# Substitutions in an antibody Fv designed against the protease Prp

Target, the ribosomal processing cysteine protease Prp from Eubacteriales: MIHAVVNRAPSGDIIGFEVSGHSGYAEAGKDIVCAAVSAIVQTAILGLTDVVGIEVVYDQRPGEARCSVPEGLPFDLREKANIVLETMLCGLRSIQEGYGTYIKVEERRLR

Starting Fv: VH: QVQLVQSGAEVKKPGASVKVSCKASGYKDSDSRFHWVRQAPGQGLEWMGYITMGRNRAKYNEKFRGKATMTSDTSASTAYMELSSLRSDDTAVYYCARKEEGKFGFAYWGQGTTVTVSS VL: DIVMTQSPSTLSASVGDRVTITCKASQDVANALAWYQQKPGKAPKLLISDASKKASGVPSRFSGSGSGTEFTLTISSLQPDDFATYFCQQNLYTDKTFGQGTKLEIK

Structure prediction before any mutation:
């Protein structure tokens, strides 16, 4: 099962996320659930770094990805980052609706 | 602890190319991106771009687009930067650098690779 | 492009002095500001991240402050080991920029 956790600041802004595990849907190379999750996550990271143009801390290794977004972003950048990250969350929840035994999407509020 | 070990000093003629390597070792609690920073003699620090290990995707400072080509070999935990069509003003120390996981700022630096371009 | 401007460019001081180096950003970089120390022939060493967070092993006499466009590195009581060049760096944008450096020399 894939575990996707979205971290929210007290303001409600998404400030990071973690994706770990394996879906168990199919073998590597044929796992459309893993492929869909990876595509959504990687697109969000590119949206932050290449479209919005803001720095993130990003770590990726087999079966795990983590991303942190700077706190205290100026309003215009925060608004653009929110659109990217909320869209990612919508995409992940949409996968969960169709493949709920293979992925769990959670939200966690940080202090 | 992450360590970054770079390839040795290079002396090149104008028009040549050079490929600098940066090998990472130690515990993996750092950002997957390998950044490149140059420092010309007596000058400050200039960010050149990064390569994302595992994705082999580079982001360049526009100033160095076409001059630098950044690649990686995930199996060797090594990032590479090739400088093409060398000129004397490419003479500099070239550093690789990485962030600590969850933090902003380059916590890990290679020892630097001196590239000297002389006629 | 975000320009990071340090002042002063050169600072002469004595052991025991309190020194302050400033860094101004051409636009708002939030708290995404780092400070580095560099000695001749050596790689830069991270001192401060996120404007005020000391890196591991950095002596307590170093402190950072500021947000937005103005930032300060303070050394409360200079030691012989502190004579070096100091750089600020914005980390808010993907394209990183460094200040031009401040050389701290012994008087």
């Amino acid at each position: 099962m894939i575990h996707a956790v979205v971290n929210r600041a007290p303001s409600g802004d998404i400030i990071g996320f973690e994706v770990s595990g394996h879906s168990g849907y199919a073998e590597a190379g044929k796992d459309i659930v893993c492929a869909a999750v990876s595509a959504i996550v990687q697109t969000a990271i590119l949206g932050l770094t290449d479209v919005v143009g803001i720095e993130v801390v990003y770590d990726q290794r087999p079966g795990e990805a983590r991303c942190s977004v700077p706190e205290g972003l100026p309003f215009d950048l925060r608004e653009k980052a929110n659109i990217v990250l909320e869209t990612m969350l919508c995409g992940l929840r949409s996968i969960q609706e169709g493949y709920g035994t293979y992925i769990k999407v959670e939200e966690r509020r940080l202090r | 602890q992450v360590q970054l070990v770079q390839s040795g000093a290079e002396v090149k003629k104008p028009g040549a190319s050079v490929k600098v390597s940066c090998k990472a070792s130690g515990y993996k609690d750092s950002d997957s991106r390998f950044h490149w920073v140059r420092q010309a003699p007596g000058q400050g620090l200039e960010w050149m771009g990064y390569i994302t290990m595992g994705r082999n995707r580079a982001k360049y400072n526009e100033k160095f687009r076409g001059k630098a080509t950044m690649t990686s070999d995930t199996s060797a935990s090594t990032a590479y930067m090739e400088l093409s069509s060398l000129r004397s003003d490419d003479t500099a120390v070239y550093y690789c650098a990485r962030k600590e996981e969850g933090k902003f700022g380059f916590a890990y630096w290679g020892q630097g690779t001196t590239v000297t371009v002389s006629s | 492009d975000i320009v990071m401007t340090q002042s002063p460019s050169t600072l002469s001081a004595s052991v025991g002095d309190r020194v302050t180096i400033t860094c101004k950003a051409s636009q708002d970089v939030a708290n995404a500001l780092a400070w580095y120390q560099q000695k001749p022939g050596k790689a830069p060493k991270l001192l401060i991240s996120d404007a005020s967070k000391k890196a591991s092993g950095v002596p307590s006499r170093f402190s950072g402050s500021g947000s937005g466009t103005e930032f300060t590195l303070t050394i409360s009581s200079l030691q012989p080991d502190d004579f070096a060049t100091y750089f600020c760096q914005q980390n808010l944008y993907t394209d990183k920029t460094f200040g031009q450096g401040t050389k701290l020399e012994i008087k």

The site centres on the target strand V57 to Q60 and the preceding loop, G53 to V56. It also takes in a helix bearing L46, T49 and D50, and the stretch from P70 to L77.

Binder residues are marked HC (heavy chain) or LC (light chain), and unmarked residues belong to the target. Numbering is sequential along each chain and follows no antibody scheme. All structures, and the direction of every change in binding, come from computation and have not been checked by experiment.

1. HC K59 in CDR-H2 only grazes D50. What does HC K59D do to the starting design? The variant is expected to be a far weaker binder, so the start remains the current lead. The complex cannot be modelled with confidence, leaving no contacts to interpret, but repulsion between the new carboxylate and D50 is a plausible cause.

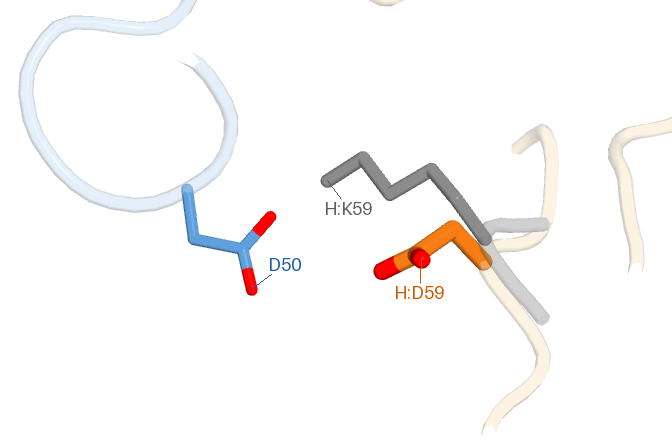
HC K59D near D50, with the old side chain in gray, the new one in orange and the target in blue. Here and below, any dashes link polar atoms that lie close in one sampled model; the text counts only contacts that most of the models share.

2. HC R57 in CDR-H2 rests against L46 and forms a salt bridge with D50. How does HC R57L fare? It is about level by the score and is not kept. Leucine makes no lasting target contact, while HC D29 now meets R61. Either the arginine's contacts add little, or the new one offsets their loss.

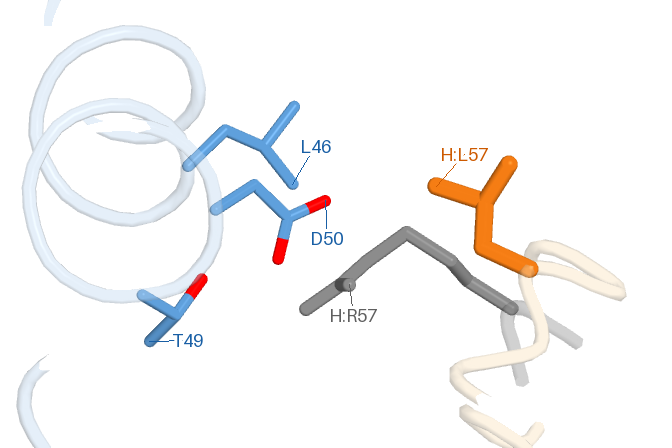
HC R57L with target residues L46, T49 and D50.

3. HC S32 in CDR-H1 brushes Y58. What follows when HC S32A removes its hydroxyl? Predicted binding is essentially unchanged, and the current lead stands. Alanine brushes Y58 just as lightly, suggesting that the hydroxyl does little here.

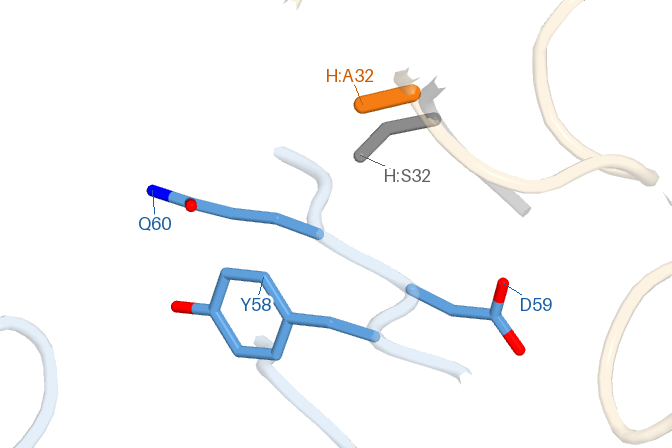
HC S32A with target residues Y58, D59 and Q60.

4. LC T94 in CDR-L3 hydrogen-bonds to the backbone of T49, G53 and I54, and its own backbone pairs with G53. What is the effect of LC T94L? The variant is inferior by the score and is dropped. Leucine lies against T49 and E55, and HC K59 gains a salt bridge with D50, but the threonine's hydrogen bonds are gone. Nonpolar contact probably cannot replace a hydroxyl that satisfies exposed backbone groups.

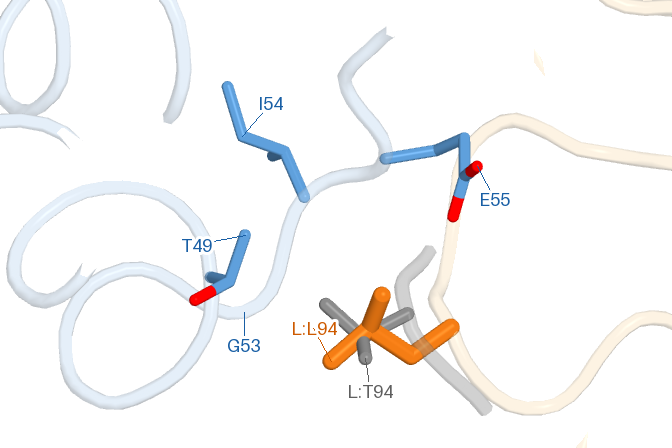
LC T94L with target residues T49, G53, I54 and E55.

5. HC R55 in CDR-H2 lies against Q42 and hydrogen-bonds to it and to Q60. How does HC R55L compare? It is expected to bind about as well and is not adopted. Leucine only skims Q42, Y58 and Q60, while HC K99 gains a hydrogen bond to the V56 backbone. The bonds to the glutamines appear dispensable, perhaps because water can replace them.

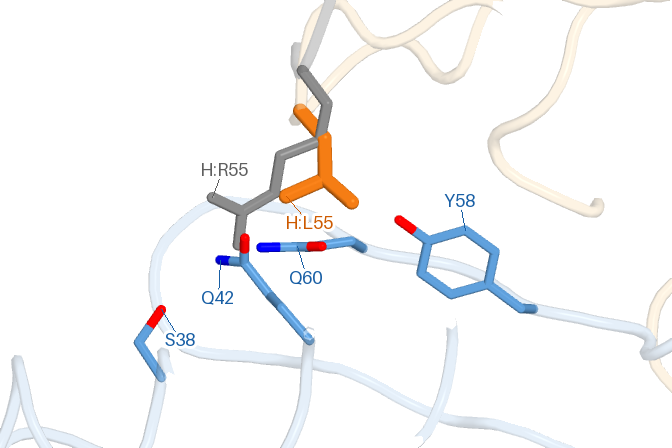
HC R55L with target residues S38, Q42, Y58 and Q60.

6. HC T52 in CDR-H2 has no persistent contact with the target. What comes of HC T52D? This variant is expected to be a stronger binder and becomes the current lead. Aspartate makes no steady contact either, but HC R55 shifts its packing from Q42 to Y58, HC K99 bonds to the V56 backbone, and LC K96 stops packing against E55. The benefit looks indirect, with the carboxylate possibly orienting nearby basic side chains.

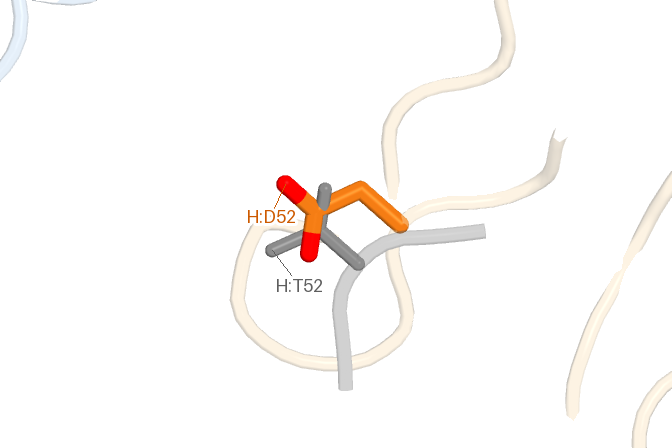
HC T52D, with no target residue near enough to be drawn.

7. HC R33 in CDR-H1 forms a salt bridge with E55 and a hydrogen bond to the V56 backbone. Where does HC R33Y leave the design? It is inferior by the score, so arginine stays. Tyrosine rests on Y58 and makes neither polar contact. HC S32 also engages Y58, but HC R55 returns to Q42 and LC T94 loses side-chain bonds to G53 and I54. A looser hold on the target loop is the likely cost.

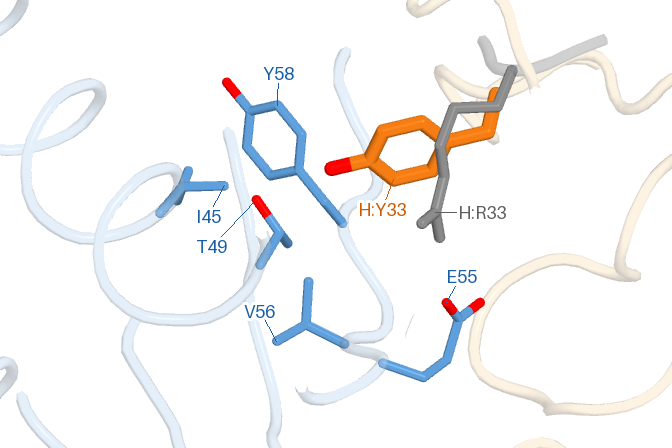
HC R33Y with target residues including E55, V56 and Y58.

8. The hydroxyl of LC T94 reaches the backbone of T49, G53 and I54. What happens with LC T94S? The two designs are comparable by the score, and threonine is retained. Serine still bonds to T49 and I54, and it sits against G53 with the backbone pairing intact. Together with the leucine result, this suggests that the hydroxyl matters more than the methyl group.

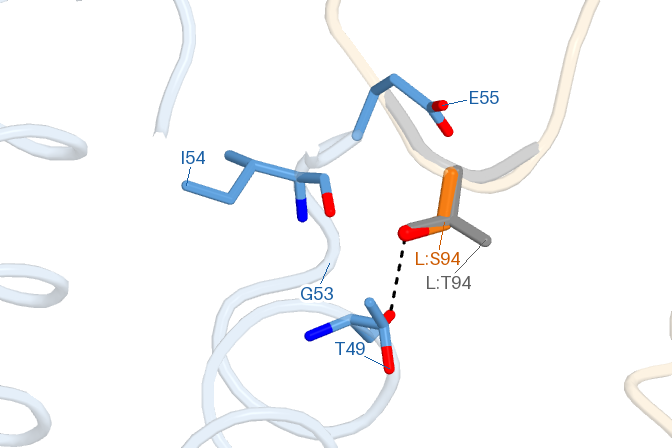
LC T94S with target residues T49, G53, I54 and E55.

9. LC Y93 in CDR-L3 leans on L77. How does the design respond to LC Y93N? It is expected to be a weaker binder, and the substitution is discarded. Asparagine leaves L77 and scarcely reaches G53, I54 and E55. LC T94 loses side-chain bonds to T49 and G53, and HC R57 comes off L46. The ring may both cover L77 and steady its own loop.

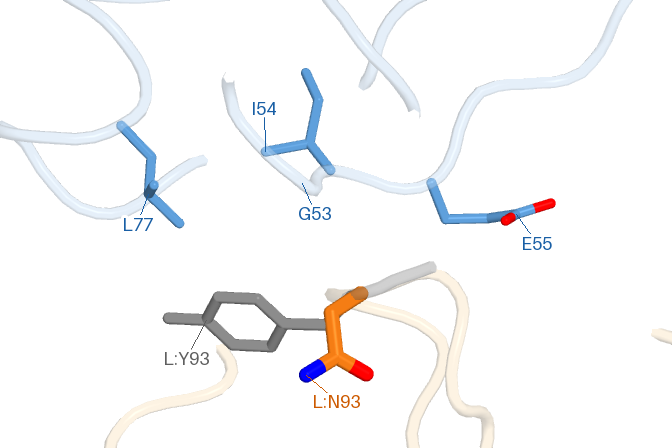
LC Y93N with target residues G53, I54, E55 and L77.

10. HC S30 in CDR-H1 lightly touches Y58, D59 and Q60. What does HC S30I bring? The variant is inferior by the score and is set aside. Isoleucine keeps only a faint contact with D59, a change too small to explain the result clearly.

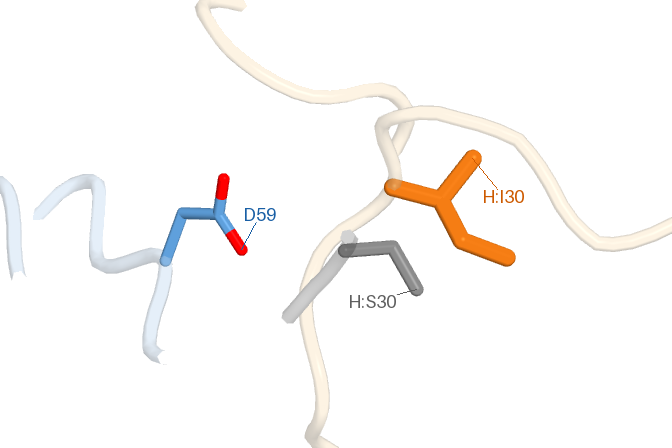
HC S30I with target residue D59.

11. HC F104 in CDR-H3 presses against E55, V57 and P70. What is the result of HC F104L? It is superior by the score and joins HC T52D in the current lead. Leucine packs only against V57. HC D31 now meets Y58, and HC E101 contacts Q60 and bonds to its backbone, while LC L92 leaves L77. The smaller side chain may let the heavy-chain loops settle along the strand.

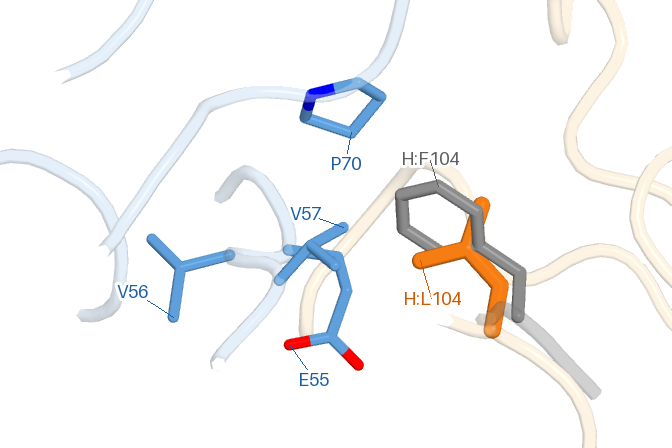
HC F104L with target residues E55, V56, V57 and P70.

12. LC Y93 still rests on L77. How does LC Y93M turn out? It is expected to be a far weaker binder, so tyrosine remains. Methionine contacts G53, I54 and L77, but HC R33 loses its bond to V56, HC D31 leaves Y58, and HC E101 trades its Q60 bond for a salt bridge with R61. Reaching L77 seems insufficient, and the rigid ring may help position the whole Fv.

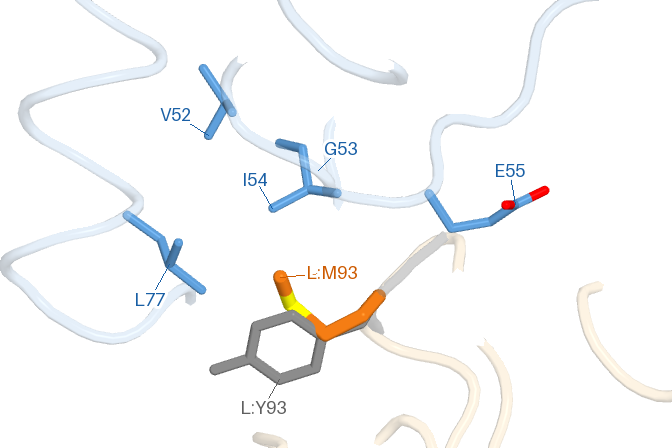
LC Y93M with target residues including G53, I54 and L77.

13. With HC L104 in place, LC T94 still bonds to T49, G53 and I54. What does LC T94S do in this setting? Expected binding is about the same, and the current lead is unchanged. Serine preserves the bonds to T49 and I54 and the backbone pairing with G53, again pointing to the hydroxyl as the useful feature.

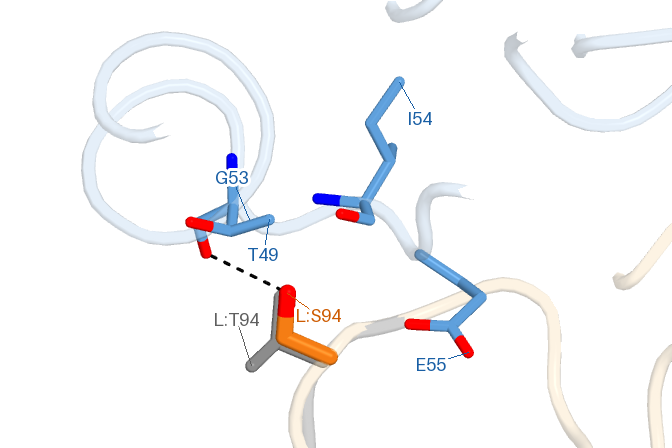
LC T94S beside target residues T49, G53, I54 and E55.

14. HC R33 now lies against Y58 as well as bonding to E55 and V56. How does HC R33K perform? It is far inferior by the score and is rejected. Lysine keeps only the E55 salt bridge. HC D31 also leaves Y58, and HC E101 moves from Q60 to R61. Tyrosine and lysine both lose the V56 bond, so arginine probably suits this position by combining charge, backbone hydrogen bonding and packing.

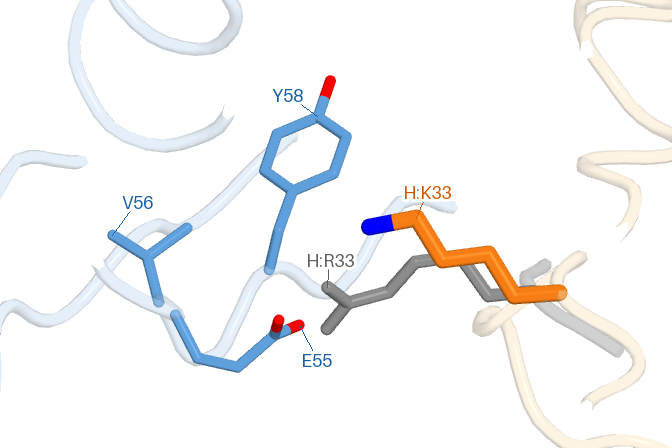
HC R33K with target residues E55, V56 and Y58.

15. HC K59 makes only glancing contact with T49 and D50. What is the effect of HC K59R? The variant roughly ties by the score and is not carried forward. Arginine forms a salt bridge with D50, while HC D31 leaves Y58 and HC E101 swaps Q60 for R61. These changes may cancel out, leaving either basic residue acceptable beside D50.

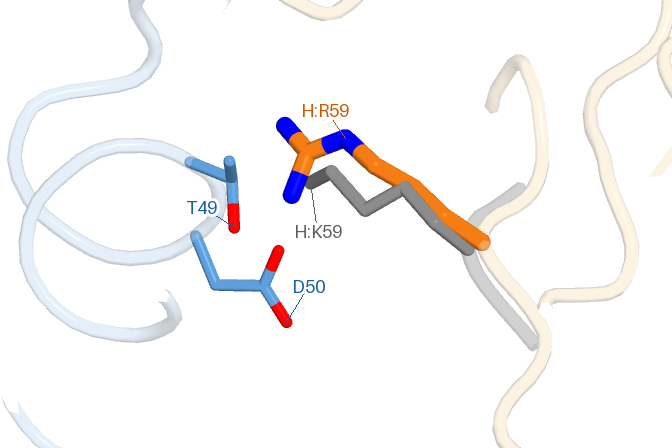
HC K59R with target residues T49 and D50.

The best design carries HC T52D/F104L. It is expected to be a far stronger binder than the start, and its interface is modelled with confidence.

Final Fv: VH: QVQLVQSGAEVKKPGASVKVSCKASGYKDSDSRFHWVRQAPGQGLEWMGYIDMGRNRAKYNEKFRGKATMTSDTSASTAYMELSSLRSDDTAVYYCARKEEGKLGFAYWGQGTTVTVSS VL: DIVMTQSPSTLSASVGDRVTITCKASQDVANALAWYQQKPGKAPKLLISDASKKASGVPSRFSGSGSGTEFTLTISSLQPDDFATYFCQQNLYTDKTFGQGTKLEIK

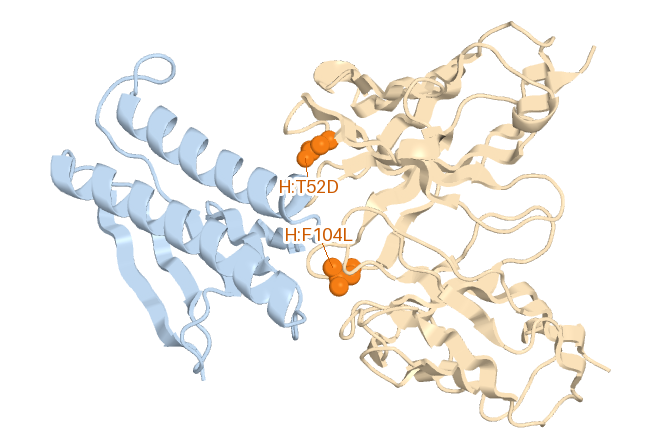
The final complex, with the target in pale blue, the binder in pale orange and the side chains of HC T52D/F104L as orange spheres.

The predictions favor a binder that grips the backbone of the G53 to V56 loop and surrounds E55 with positive charge from HC R33, HC K99 and LC K96. They prefer arginine at HC 33, a small hydroxyl-bearing side chain at LC 94, and tyrosine at LC 93 against L77. LC L92 also bonds to the E55 backbone and covers P70, L73 and P74, though no variant tests it. Leucine is favored over phenylalanine at HC 104 beside V57, and aspartate over threonine at HC 52, away from direct contact.

Alanine at HC 32, leucine at HC 55 or HC 57, and arginine at HC 59 are each tolerated. The predictions argue against aspartate at HC 59 facing D50, isoleucine at HC 30 and leucine at LC 94. They also disfavor replacements that keep only the charge of HC R33 or only the hydrophobicity of LC Y93.